Client: The target is a PRC-barrel domain-containing protein from Archaea: MLAEILEKYKVINSVGNTIGKVKDIYLDLNTWNIVGFRISPGPLKKDFVLGPGEIVKFDTTDSTIIVNDDFEQDEIPKQPRKDMYPFDELKKHTVVDSEDKKIGKIYNLEIPYEKLKAFKVWRVLIKTGISERRLRLHPTEIKEVMETIKLKGREADYKEEAD

The starting minibinder is: QRMSDEDEDTLDMLAFEYDVTRSEESLQAVIDYMAEKGGALSYAADSYLRSLGIDVEAAQAAHQ

A model of the two together, with the target as the first chain:
């Protein structure tokens, strides 16, 4: 499934009460695991982080996360950390190749939860500028995430998603 | 000779299964597939397998 789809999920507890909806996801950039979900419980309530370990059921048919009745609500980090990095922040950075050529921006992530039951990024999807090219690569090709996202290889080394 | 795109897609999923599980069974599945199919890997496939600690040269050398 795509990260963009996850950001539309509803969150309910095991008795069916609405908790909120997913607004963002958090990544550990060392492992590219999903380590948290940003939950919006409503416009006048504070957002919080839901840990993946609180999930009882992940229903891809109904786009619904079911959590423990006693789930913990963690505080939203004040700034991005390498071990707790928001996907919304990741999408803001320009991607450059190994020669500092501007490629584009990350617009999505592939997460094979339905097949492998894992909250781990399989592939990163990059949309190039006006050319409409879309690249698909493993997150291990990302050398660093700083002001820009720098790849280990050159743009020509990567396959286009359109396959 | 290059590994086909279809075969690389299969290899990619097997390698990711190893990345998730880190089991001996999943690692052996990657190695066995490479030995069965043979062929040169794209930059991306080669780079990914090496990042997982897989001995690409040894696995390719097992191909008949």
């Amino acid at each position: 499934m795509l990260a963009e789809i996850l950001e539309k999920y509803k969150v309910i507890n095991s008795v069916g009460n609405t908790i909120g909806k997913v607004k963002d996801i958090y990544l550990d950039l060392n492992t590219w695991n999903i380590v948290g979900f940003r939950i919006s419980p409503g416009p006048l309530k504070k957002d919080f982080v839901l840990g993946p370990g609180e999930i009882v059921k992940f229903d891809t048919t109904d786009s619904t996360i079911i959590v423990n009745d006693d789930f913990e609500q963690d505080e939203i980090p004040k700034q991005p950390r390498k071990d707790m990095y928001p996907f919304d922040e990741l999408k803001k950075h320009t991607v450059v190749d190994s020669e500092d050529k501007k490629i584009g921006k990350i617009y999505n992530l592939e997460i094979p939860y339905e097949k492998l039951k894992a909250f781990k990024v399989w592939r990163v999807l990059i949309k190039t500028g006006i050319s409409e090219r879309r690249l698909r690569l493993h997150p291990t090709e990302i050398k660093e995430v700083m002001e820009t996202i720098k790849l280990k290889g050159r743009e020509a080394d990567y396959k286009e998603e359109a396959d | 000779q290059r590994m086909s795109d279809e075969d690389e897609d299969t290899l990619d999923m097997l390698a990711f299964e190893y990345d998730v599980t880190r089991s001996e069974e999943s690692l052996q599945a990657v190695i066995d597939y490479m030995a069965e199919k043979g062929g040169a890997l794209s930059y991306a496939a080669d780079s990914y397998l090496r990042s997982l600690g897989i001995d690409v040269e040894a696995a390719q050398a097992a191909h008949q």

How does it sit?

Consultant: Its first helix lies against target L116, K120 and W122, with acidic side chains reaching R123 and K159. Its third helix meets H138, T140, E141 and the stretch around D157. Every structure and binding effect discussed here is computed, with nothing measured.

Client: What does the first candidate, D12->L + E17->D, do?

Consultant: Binder D12 hydrogen-bonds to target W122 and H138 and forms a salt bridge with R123, while binder E17 rests on L116. The modelled interface deteriorates sharply, leaving no reliable placement. Leucine cannot make aspartate's polar bonds, a plausible cause, though either mutation could be responsible.

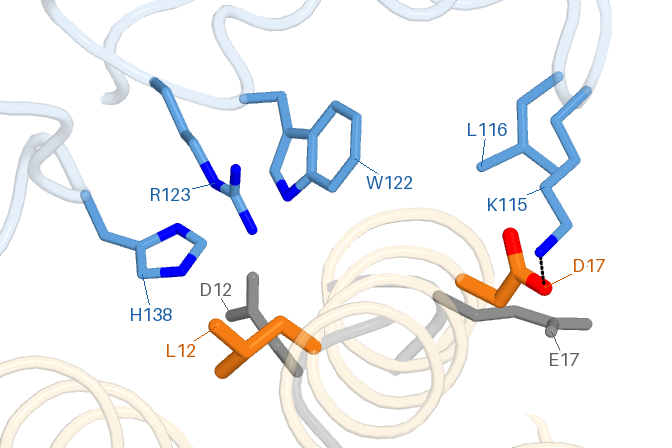
D12->L + E17->D near target L116, W122, R123 and H138, with old side chains gray, new ones orange and target residues blue. These views use one predicted model apiece and draw its polar contacts as dashes; a bond that most other predictions lack is treated as absent in the text.

Client: And Y43->I + S47->E, on the third helix?

Consultant: Both original residues hydrogen-bond to target E141, and the tyrosine also lies against G153, D157 and Y158. Predicted affinity decreases steeply, and the binder's position becomes uncertain. Removing the ring and putting an acid beside E141 could each contribute.

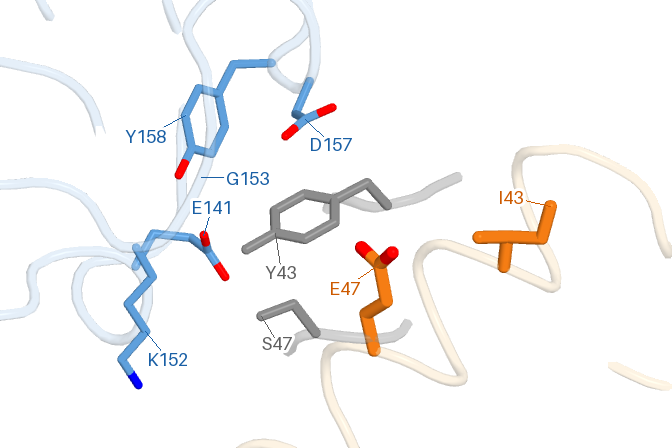
Y43->I + S47->E laid onto the earlier pose, near target E141, G153, D157 and Y158.

Client: What about S47->K?

Consultant: This replaces the hydroxyl that bonds to target E141. It is predicted to be harmful. Lysine touches E141 without forming a salt bridge, and binder Y43 loses its hold on that glutamate, although binder D9 gains bridges to target R123 and R136. The longer side chain probably disturbs the neighboring tyrosine.

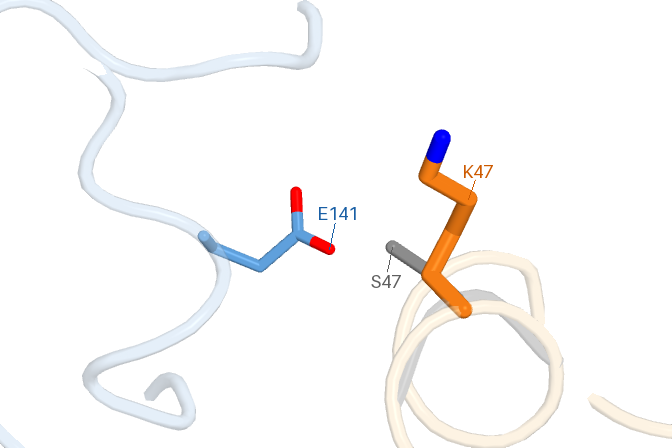
S47->K beside target E141.

Client: How does F16->K fare?

Consultant: Binder F16 nestles among target P112, L116, K120, V121 and W122. The mutation is expected to hurt badly, and no dependable binding arrangement emerges. A flexible, charged chain likely suits this largely nonpolar patch much less than a flat ring does.

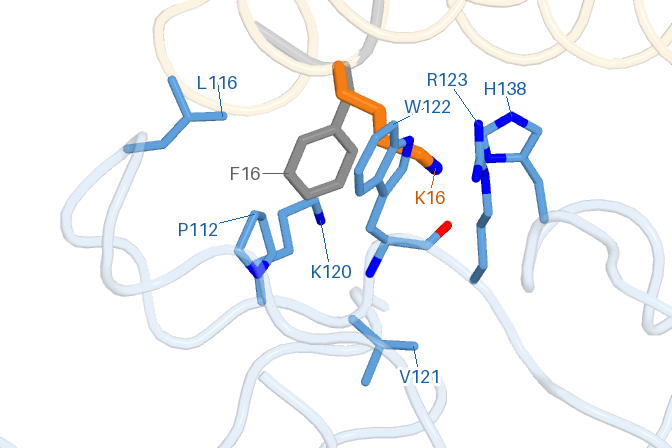
F16->K laid onto the earlier pose, among target P112, L116, K120, V121 and W122.

Client: And A44->S?

Consultant: Binder A44 only grazes target D157. The modelled interface improves, and this candidate becomes the reference. Serine hydrogen-bonds to the D157 backbone, apparently adding a polar link with little extra bulk. Elsewhere, binder D9 pairs with target R136 and binder V20 reaches L116, while binder D5 lets go of K159.

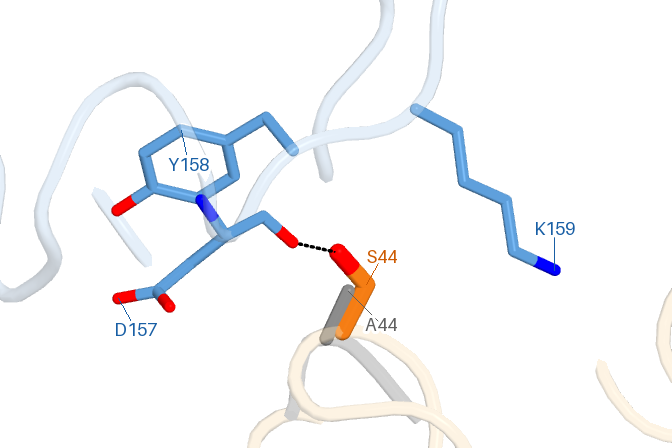
A44->S beside target D157, Y158 and K159.

Client: With S44 in place, what does E8->S + F16->E do?

Consultant: Binder E8 forms a salt bridge with target K159, and F16 fills the patch beside W122. Predicted affinity decreases greatly, with no credible docking. A charge at position 16 may again be the trouble, but the acid at position 8 disappears too.

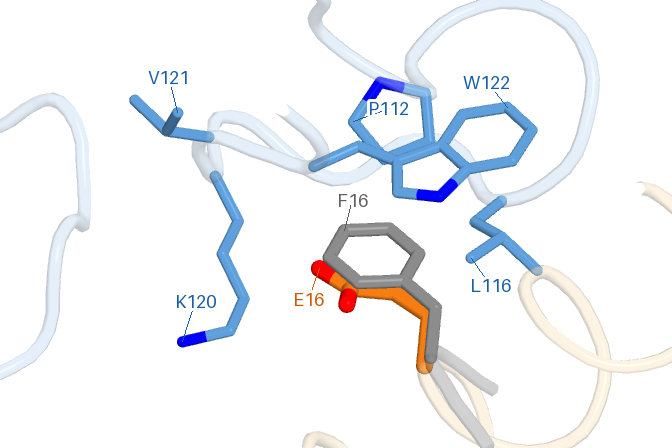
F16->E among target P112, L116, K120, V121 and W122.

Client: What about D12->Y alone?

Consultant: In the reference, this aspartate sits against target W122 and H138 and pairs with R123. The change is predicted to be very harmful, and the complex cannot be placed with any certainty. Tyrosine removes the charge and adds bulk, so the site seems to favor a small acid.

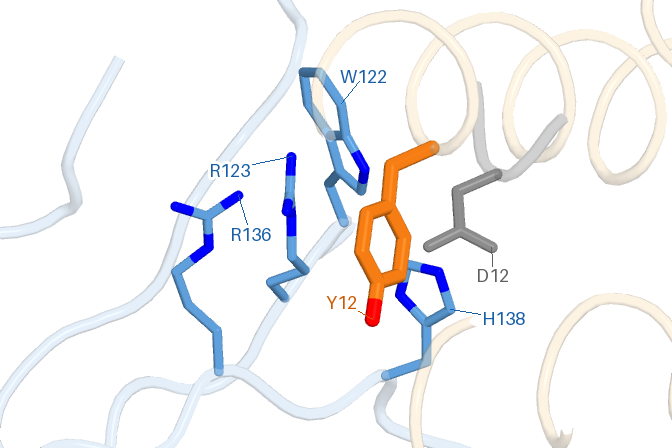
D12->Y near target W122, R123, R136 and H138.

Client: And V20->T + Y43->N?

Consultant: Binder V20 touches target L116 and A118, while Y43 spans E141, G153, D157 and Y158. The modelled interface deteriorates severely, and no trustworthy arrangement remains. Both mutations trade nonpolar surface for polar groups. Losing the tyrosine is a reasonable suspect, but its effect is not isolated.

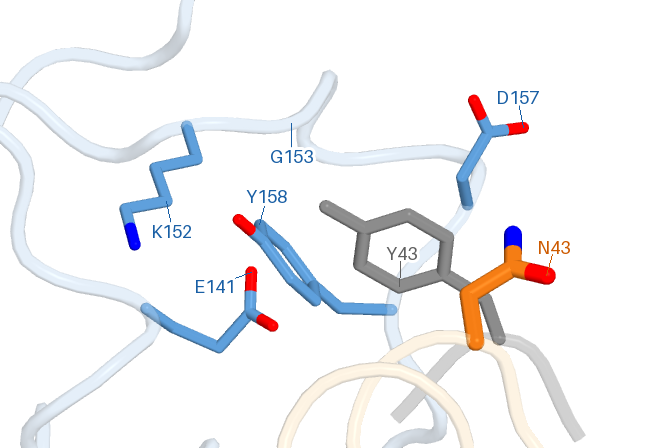
Y43->N near target E141, G153, D157 and Y158.

Client: What happens with Y48->R?

Consultant: Binder Y48 leans on target H138 and T140. The swap is expected to hurt. Arginine keeps H138 but loses T140, while binder D12 picks up a hydrogen bond to W122. A ring may cover this surface better than a charged chain.

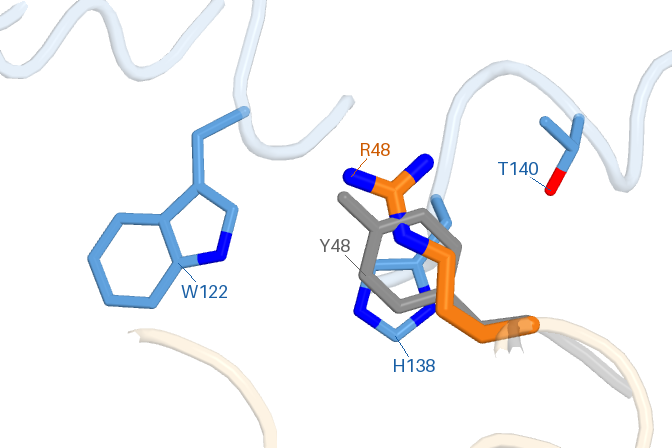
Y48->R near target W122, H138 and T140.

Client: And F16->Y + E17->I?

Consultant: Binder F16 occupies the patch between target P112, L116 and W122, and E17 lies on L116. Predicted affinity increases, making this the new reference. Tyrosine keeps most of the ring's contacts and hydrogen-bonds to the K120 backbone, while isoleucine gives L116 a nonpolar partner. Either could explain the gain. Binder V20 also reaches K120, and Y48 slips off T140.

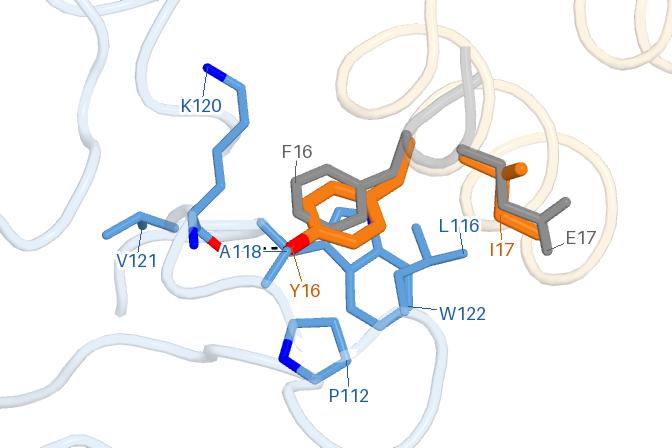
F16->Y + E17->I near target P112, L116, K120 and W122.

Client: From there, what does D12->E + Y48->K do?

Consultant: Binder D12 engages target W122, R123 and H138, and Y48 also touches H138. The pair is expected to hurt greatly, with no convincing fit to the target. Glutamate keeps the charge but may reach too far, though the loss of the ring at 48 clouds that reading.

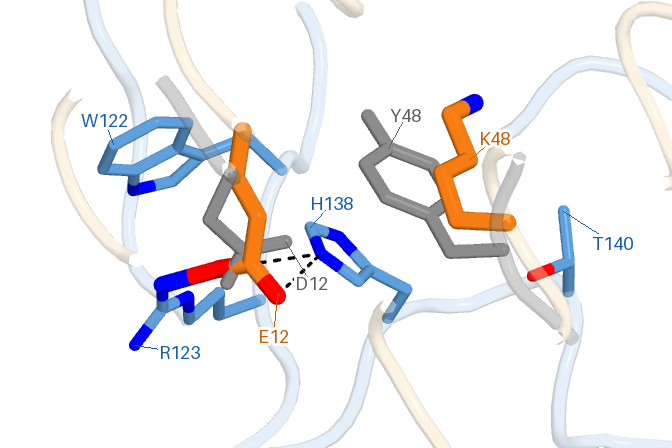
D12->E + Y48->K near target W122, R123, H138 and T140.

Client: What about Y16->P?

Consultant: Binder Y16 contacts target P112, L116 and W122 and bonds to the K120 backbone. Predicted affinity decreases drastically, and the binding position is unresolved. Proline removes both ring and hydroxyl, and probably distorts the helix as well.

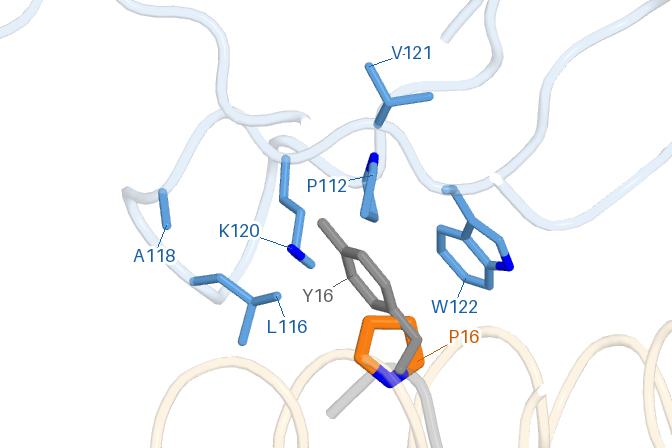
Y16->P among target P112, L116, K120 and W122.

Client: And M13->F?

Consultant: Binder M13 rests against target P112, K115 and W122. The mutation is predicted to be harmless but brings no clear gain, so methionine stays. Phenylalanine meets the same partners, suggesting that either hydrophobic shape serves.

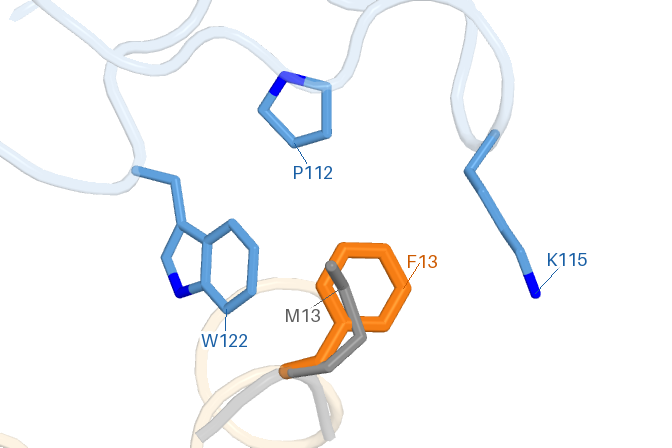
M13->F beside target P112, K115 and W122.

Client: What does T10->E do?

Consultant: Binder T10 has no lasting contact with the target. The modelled interface is essentially unchanged, and the reference stands. Glutamate finds no partner either, which likely explains the indifference.

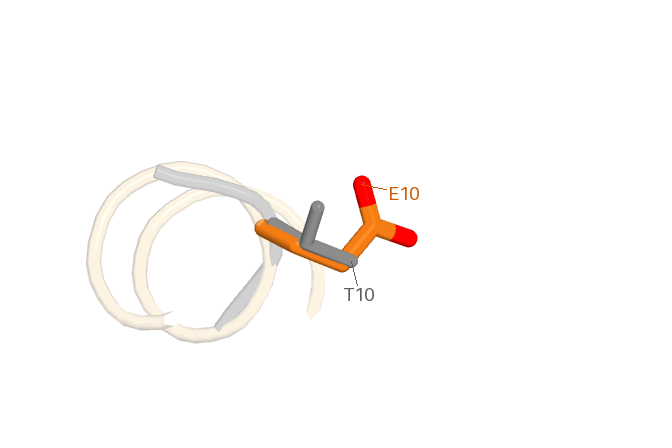
T10->E, with no target residue close enough to be drawn.

Client: And E8->Y + Y16->W?

Consultant: Binder E8 pairs with target K159, and Y16 sits between L116, K120 and W122. Together the mutations are predicted to be very harmful. Tryptophan keeps the old contacts and adds a bond to the V121 backbone, and new salt bridges appear elsewhere, but Y8 engages nothing consistently. The lost K159 pairing may be the cost, although strain from the larger ring remains possible.

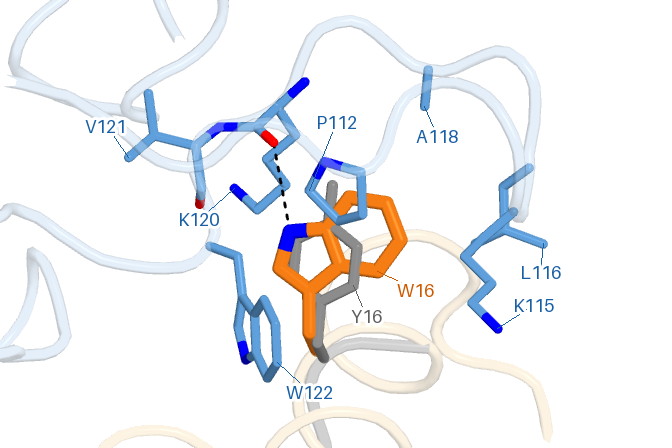
Y16->W among target P112, L116, K120, V121 and W122.

Client: What about T10->E + A45->V?

Consultant: Neither binder residue touches the target steadily. The modelled interface improves, and both mutations enter the reference. E10 still has no partner, V45 just brushes target K159, and binder T21 now meets L116. Since T10->E alone is neutral, valine probably matters, by itself or in combination, but these sparse contacts do not explain the gain well.

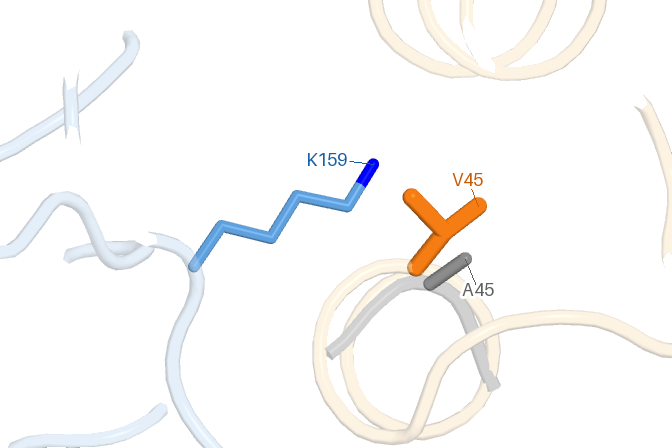
A45->V near target K159.

Client: And E8->R?

Consultant: This reverses the charge on the partner of target K159. Predicted affinity decreases sharply. Arginine makes no stable contact, and binder D9, D12 and Y43 lose their contacts with target R136, H138 and G153, respectively. Every replacement at position 8 accompanies a large loss, suggesting that its salt bridge helps seat the binder.

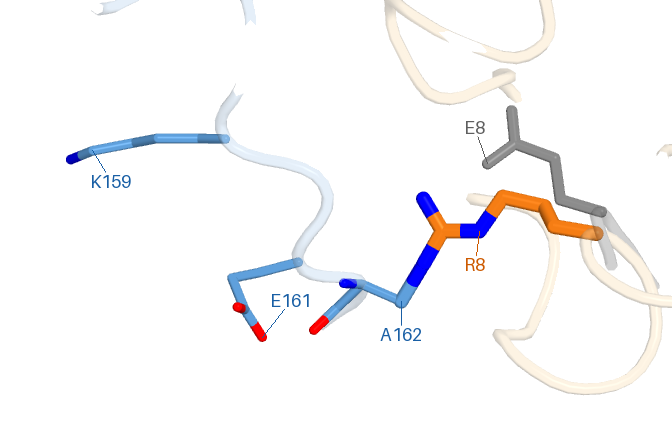
E8->R near target K159, E161 and A162.

Client: Which design comes out best?

Consultant: The one carrying T10->E + F16->Y + E17->I + A44->S + A45->V. It is predicted to bind far better than the start, with a confidently modelled interface. Its sequence is: QRMSDEDEDELDMLAYIYDVTRSEESLQAVIDYMAEKGGALSYSVDSYLRSLGIDVEAAQAAHQ

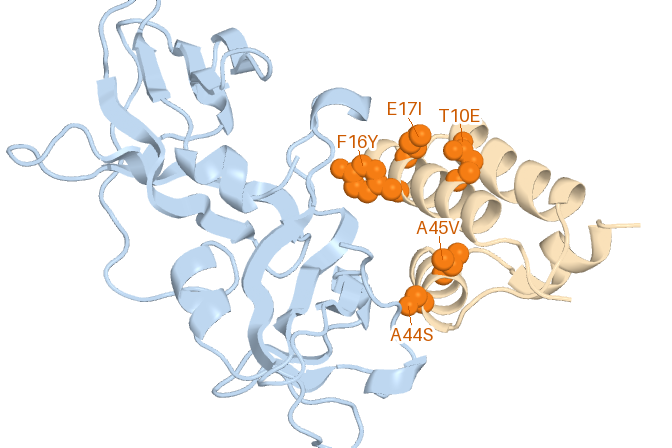
The final complex, with the target pale blue, the binder pale orange and side chains that differ from the start as orange spheres.

Client: So what does this target want from a binder?

Consultant: On the first helix, the predictions favor glutamate at 8 for target K159, and aspartate at 12 for W122, R123 and H138. They favor an aromatic ring at 16, with tyrosine able to bond to the K120 backbone. Hydrophobic residues at 13, 17 and 20 cover the surface around P112 and L116, while acids at 9 and 19 meet R136 and K120.

On the third helix, they favor Y43 and a small hydroxyl at 47 for target E141, with Y48 against H138 and S51 bonding to T140. Serine at 44 is predicted to be helpful, though its backbone bond is not evident in the final model, and valine at 45 probably contributes.

They disfavor a positive charge at 8, 47 or 48, bulk in place of the acid at 12, and charge or proline at 16. The case for keeping Y43 is less direct, because it is only ever replaced alongside another mutation.